# Shaping a nanobody against human NLRP4

The target comes from human NACHT, LRR and PYD domains-containing protein 4 (NLRP4): GSMAASFFSDFGLMWYLEELKKEEFRKFKEHLKQMTLQLELKQIPWTEVKKASREELANLLIKHYEEQQAWNITLRIFQKMDRKDLCMKVMRERTGYTKTYQAHAKQKFSRLE

The starting binder is a nanobody: QVQLQESGGGLVQAGGSLRLSCAASGRTSSIRYMGWFRKAPGKEREFVAAINWPSGKTYYADSVKGRFAFSRDNAKNTVYLQMNSLKPEDTAVYYCVARVRDDDSDDPSGSKDYWGQGTQVTVSS

Both chains are numbered sequentially, with no antibody numbering scheme. Every structure and every effect on binding here comes from computation, and none from experiment.

The site is largely helical. The target's F7, F11, M14 and W15 form a greasy patch beside acidic E18 and E19, with a loop at L20 and K21 and charged R54, E55 and K89 nearby. At the start, the binder covers the patch with Y33, F37, F47, Y59 and V97, among others, while its R32 and R99 pair with E18 and E19. Each candidate is built on the best design so far, called the reference, and compared with it.

## Y to R at position 59

The binder's Y59, in CDR2, rests against the target's F11. What does arginine here do to binding? It is predicted to weaken it sharply. No reliable pose emerges, so the new contacts are unknown, but a flexible, charged chain is probably a poor substitute for a ring beside phenylalanine.

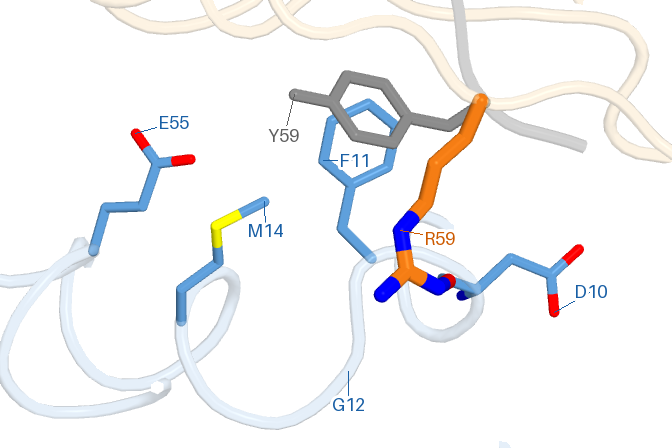
Y to R at binder position 59 near target D10, F11 and M14, with the old side chain gray, the new one orange and target residues blue. Throughout, dashed lines are the polar contacts of just the one model drawn; the description keeps to bonds found in a majority of the models.

## V to I at position 97

The binder's V97, in CDR3, touches the target's W15. I need a binder at least as good as the reference, so does isoleucine clear that bar? Yes, the prediction has it surpassing the reference. I97 still meets W15, and its extra carbon may fill the space better. The binder's N52 and S55 also reach target E55, and its Y59 reaches D10. I97 is carried forward.

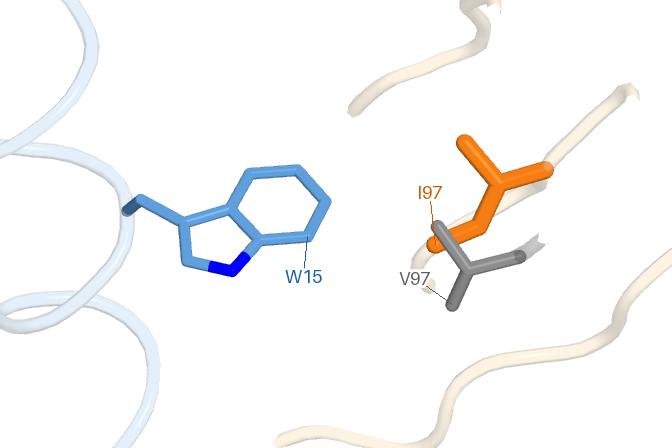
V to I at binder position 97, beside target W15.

## P to A at position 108

The binder's P108, in CDR3, only grazes the target's E19, K21, E24 and R83. With alanine, is binding tightened or loosened? Loosened, by the look of the model. A108 brushes K21, the pose shifts, and the recent CDR2 contacts with E55 and D10 disappear. Proline's rigidity may help hold the loop in shape.

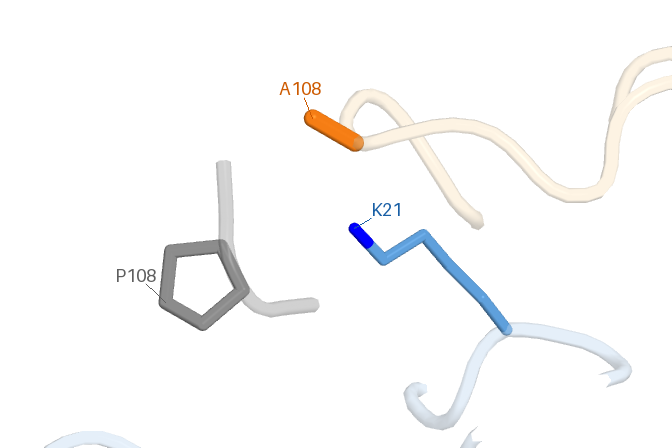
P to A at binder position 108 near target K21, with the old binder laid onto the new pose.

## D to F at position 107, D to Y at position 113

In CDR3, D107 makes a backbone hydrogen bond to the target's K21, and D113 skims its W15. What do two aromatic rings do to binding? The computed binding is much weaker, and the binder has no dependable placement. Trading two charges for bulky rings may disturb the loop, though neither change can be singled out.

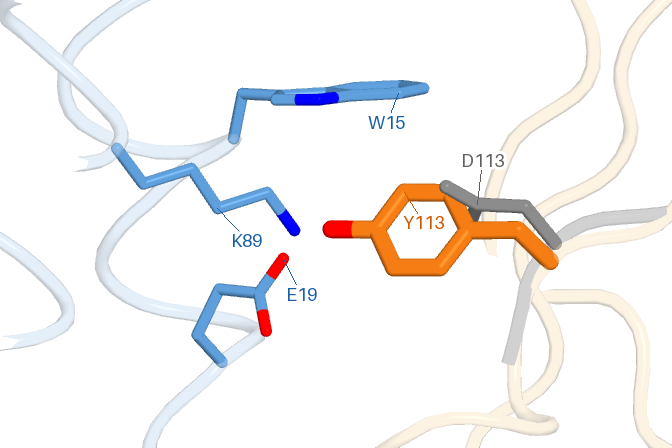
D to Y at binder position 113, overlaid on the earlier pose near target W15, E19 and K89.

## Y to E at position 33, D to S at position 102

The binder's Y33, in CDR1, lies against target F11, M14, W15 and E18, while D102 hardly reaches K21. Does this candidate measure up to the reference? No, it is predicted to fall far short, with no trustworthy pose. Glutamate is the likelier culprit, since it would put a charge on the greasy patch next to acidic E18, but it is not tested alone.

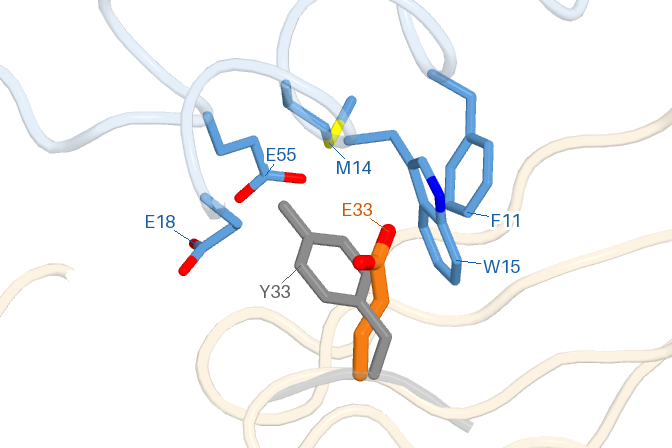
Y to E at binder position 33, overlaid on the earlier pose near target F11, M14, W15 and E18.

## D to W at position 107

The binder's D107 bonds to target K21 through its backbone. Does tryptophan tighten or loosen binding? The model suggests it loosens it. The backbone bond survives, and the binder's Y33 and R101 gain contacts with E18, but its N52 and S55 let go of E55. The ring finds no partner, so the cost seems indirect.

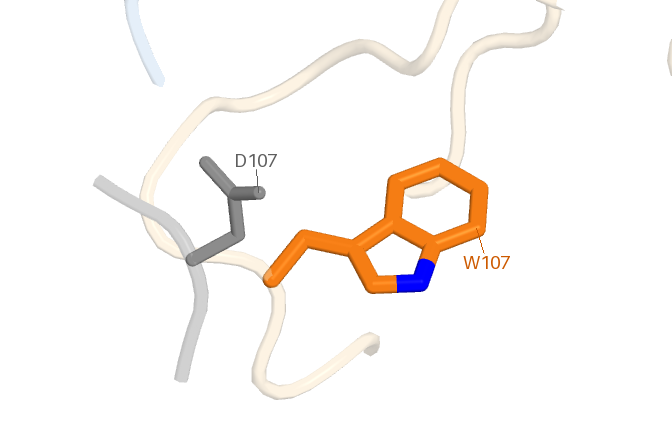
D to W at binder position 107, with no target residue close enough to be drawn.

## Y to V at position 33, R to K at position 99

The binder's Y33 covers the patch and E18. Its R99, in CDR3, lies against target W15, hydrogen-bonds to that residue's backbone and forms a salt bridge with E19. What do these smaller side chains do to binding? They are predicted to strengthen it.

V33 still touches F11, M14 and W15. K99 gives up the backbone bond but keeps the salt bridge and lies along W15, E18 and E19. The binder's R32 now pairs with E18, and its K57 with D10. Less bulk may let the charged partners settle together, though the credit cannot be divided. Both changes join the reference.

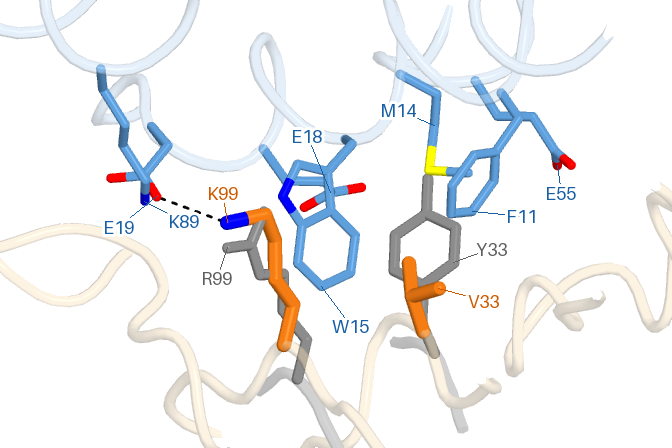
Y to V at binder position 33 and R to K at position 99, near target F11, M14, W15, E18 and E19.

## R to N at position 101, S to T at position 109

In CDR3, R101 forms a salt bridge with target E18 but also presses against the like-charged R54. S109 just brushes K21. Does this pair clear the bar? Yes, the computed binding surpasses the reference.

N101 hydrogen-bonds to the backbone of E18 and L20, while T109 has no lasting target contact. The binder's N52 gains a hydrogen bond to E18 and its D103 a salt bridge with R54, although V33 leaves F11. Relieving the repulsion at R54 plausibly helps, but the changes arrive together. Both are kept.

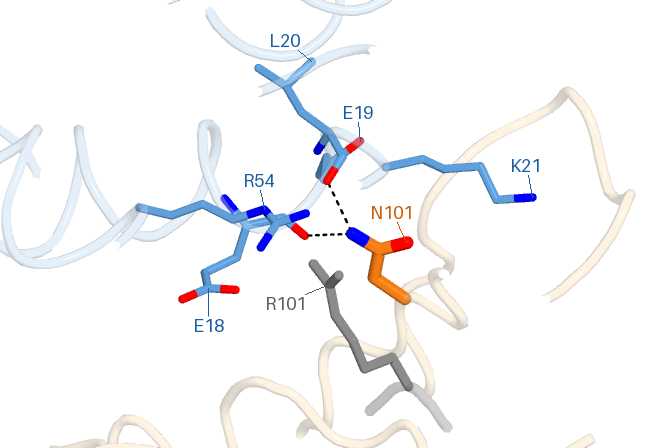
R to N at binder position 101, near target E18, L20 and R54.

## N to H at position 52, G to S at position 110

The binder's N52 hydrogen-bonds to target E18 and touches E55, while G110 grazes E19 and K21. Is binding tightened or loosened? Greatly loosened in the prediction, which settles on no firm pose. Histidine may fit poorly where the small amide sits, though serine could contribute.

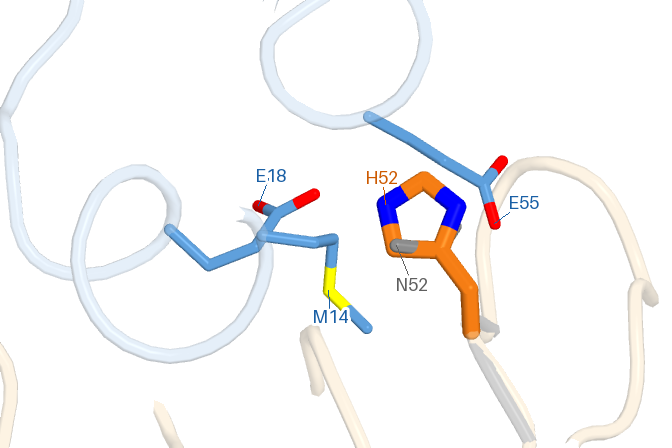
N to H at binder position 52, overlaid on the earlier pose near target M14, E18 and E55.

## R to F at position 32

The binder's R32, in CDR1, forms a salt bridge with target E18, close to R54. What does phenylalanine do to binding? It weakens the modelled binding severely and leaves the pose uncertain. A ring cannot pair with E18, which apparently matters more than escaping R54's positive charge.

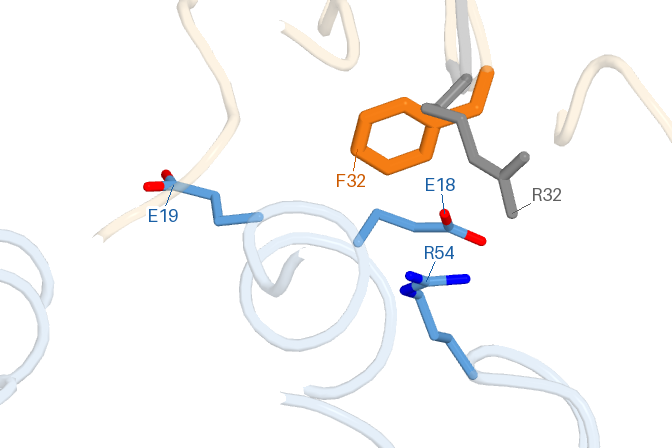
R to F at binder position 32, overlaid on the earlier pose near target E18, E19 and R54.

## V to R at position 33, S to G at position 111

The binder's V33 touches target M14, W15 and E18, and its S111 lies against E19. Is this candidate at least as good as the reference? No, it is predicted to be far weaker, without a credible pose. Both charges tried at position 33 fare badly, suggesting a need for an uncharged residue, though each comes with a second change. Here glycine may also slacken CDR3.

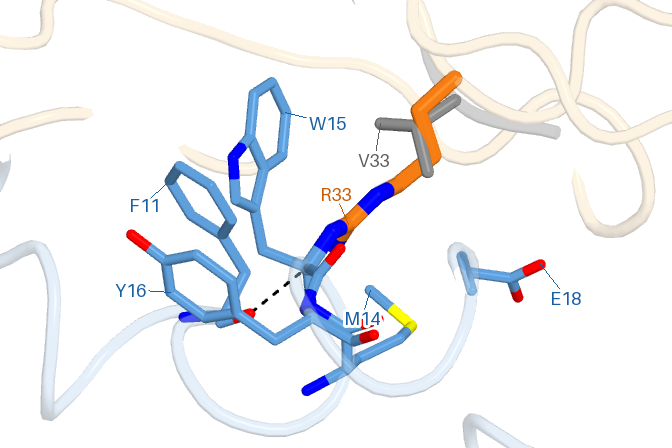
V to R at binder position 33, near target M14, W15 and E18.

## I to Y at position 97, N to I at position 101

The binder's I97 meets target W15, and N101 bonds to the backbone of E18 and L20. Do these changes tighten or loosen binding? They loosen it greatly, according to the model. Y97 still meets W15, but I101 merely leans on E18 and E19, and the binder's D103 loses R54. Isoleucine's side chain cannot hydrogen-bond, and tyrosine may be too large, so either could be responsible.

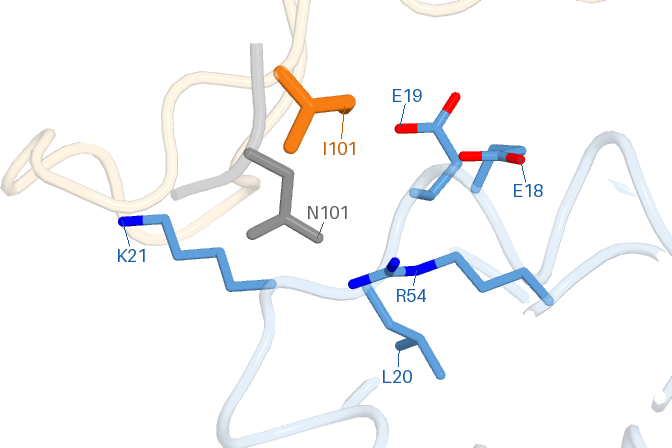
N to I at binder position 101, near target E18, E19 and L20.

## N to D at position 101

The binder's N101 holds the target backbone at E18 and L20. What does the similarly shaped aspartate do? It weakens predicted binding. D101 makes no stable contact, and the binder's D103 and S105 lose their links to R54 and K21. Asparagine can donate hydrogen bonds to backbone carbonyls, whereas aspartate cannot and brings negative charge toward E18 and E19. That probably explains the difference.

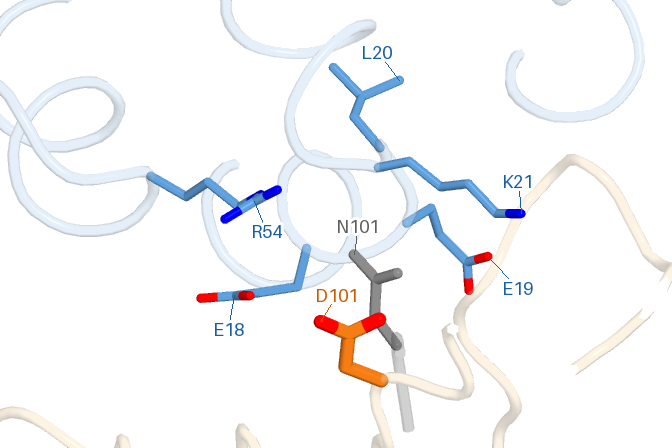
N to D at binder position 101, near target E18, E19, L20 and R54.

## Y to M at position 59, I to L at position 97

The binder's Y59 now lies against target F11, M14 and E55 and hydrogen-bonds to E55, while I97 touches W15. Do these hydrophobic replacements clear the bar? No, the prediction falls far short and yields no convincing pose. Methionine lacks both ring and hydroxyl, and leucine branches differently, so shape may matter as much as greasiness.

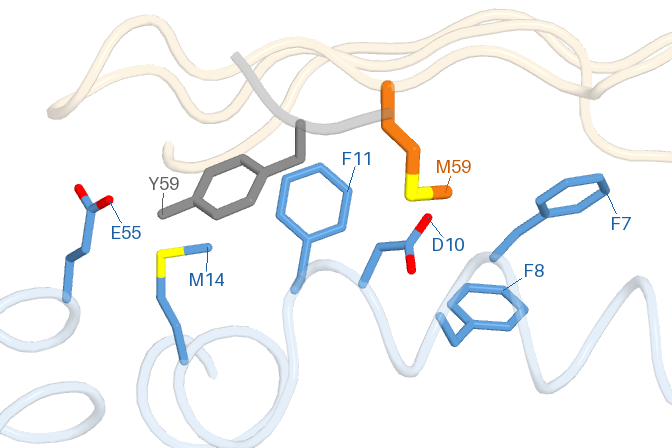
Y to M at binder position 59, near target F11, M14 and E55.

## S to T at position 55, Y to F at position 59

The binder's S55 and Y59 both hydrogen-bond to the target's E55. With these conservative changes, is binding tightened or loosened? Much loosened, going by the computation. F59 stays against F11 and M14 but has no hydroxyl, and T55 scarcely reaches E55. Losing the hold on that glutamate is the likely cost, though the shares of the two changes are unknown.

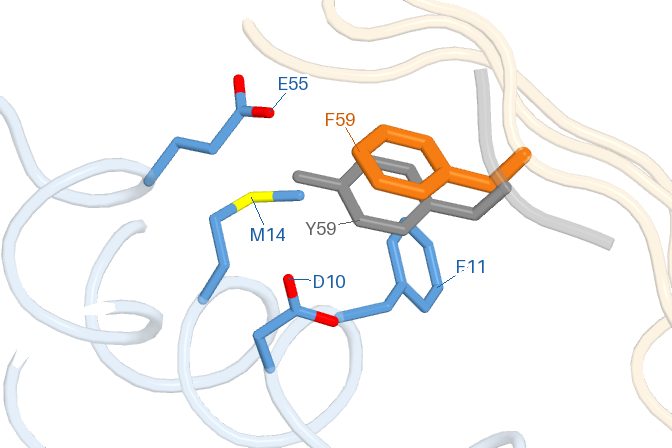
Y to F at binder position 59, near target F11, M14 and E55.

## D to K at position 107, G to D at position 110

The binder's D107 has its backbone bond to target K21, and G110 skims E19 and K21. What does rearranging the charges do to binding? Nothing notable; predicted binding holds steady. Both new residues only graze K21, the binder's S105 loses its bond there, and its Y59 gains contact with D10. This edge seems to tolerate polar replacements. The reference stays as it is.

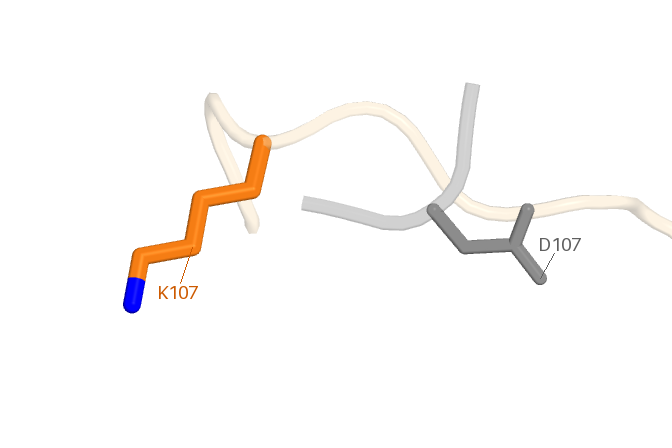
D to K at binder position 107, with the old binder laid onto the new pose and no target residue close enough to be drawn.

## N to D at position 101, D to L at position 113

The binder's N101 bonds to the target backbone, and D113 pairs with K89 while sitting near acidic E19 and E93. Does this candidate match the reference? No, its computed binding falls far short. L113 reaches W15 but gives up the salt bridge, D101 only brushes K22, and the binder's N52 loses its bond to E18. The drop is larger than with D101 alone, suggesting that leucine adds a cost.

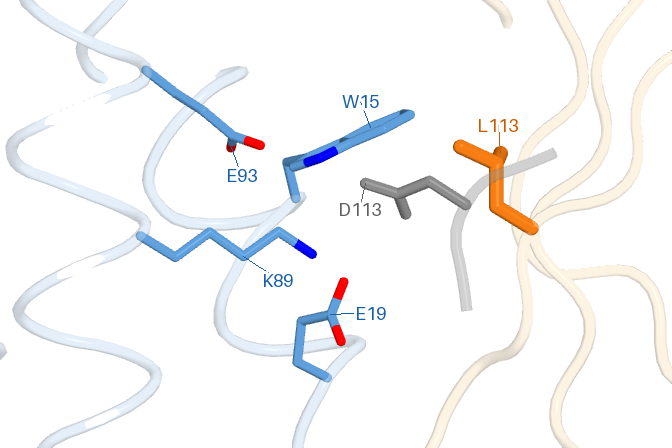
D to L at binder position 113, near target W15, E19, K89 and E93.

## N to G at position 52, Y to R at position 59

The binder's N52 touches target E18 and E55, and its Y59 spans F11, M14 and E55. Is binding tightened or loosened? Drastically loosened, by the look of the prediction, with no secure pose. Arginine at 59 fared badly alone in the starting design, so glycine's part is unclear.

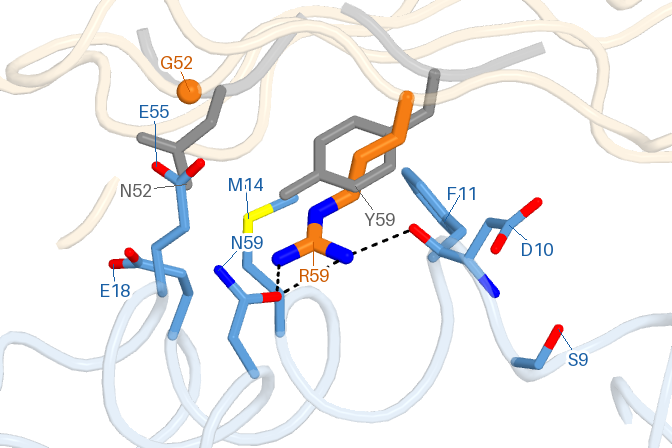
N to G at binder position 52 and Y to R at position 59, near target F11, M14, E18 and E55.

## What this target wants

The best design carries V33, I97, K99, N101 and T109. It is predicted to bind far better than the start, with a confidently modelled interface.

Its sequence is: QVQLQESGGGLVQAGGSLRLSCAASGRTSSIRVMGWFRKAPGKEREFVAAINWPSGKTYYADSVKGRFAFSRDNAKNTVYLQMNSLKPEDTAVYYCIAKVNDDDSDDPTGSKDYWGQGTQVTVSS

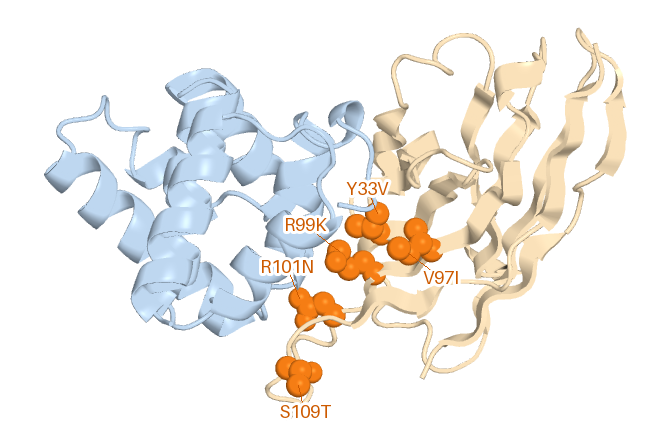
The final complex, with the target pale blue, the binder pale orange and the side chains that differ from the start as orange spheres.

The predictions favor well-fitted, uncharged side chains over the target's F11, M14 and W15: compact valine at binder position 33, isoleucine at 97 and tyrosine at 59, supported by framework F47. The hydroxyls of the binder's Y59 and S55 hold target E55.

At the target's E18 and E19, they favor positive partners, R32 and K99, together with neutral hydrogen-bond donors, N52 and N101. The binder's D103 and D113 answer the target's R54 and K89, and P108 seems to support the loop.

They disfavor charge at binder positions 33 and 59, an acid or a greasy side chain at 101, aromatic bulk at 107, and giving up the salt bridge at 32. Several of these lessons rest on paired changes, so the firmest come from those tested alone: isoleucine over valine at 97, asparagine over aspartate at 101, and keeping R32, Y59 and P108.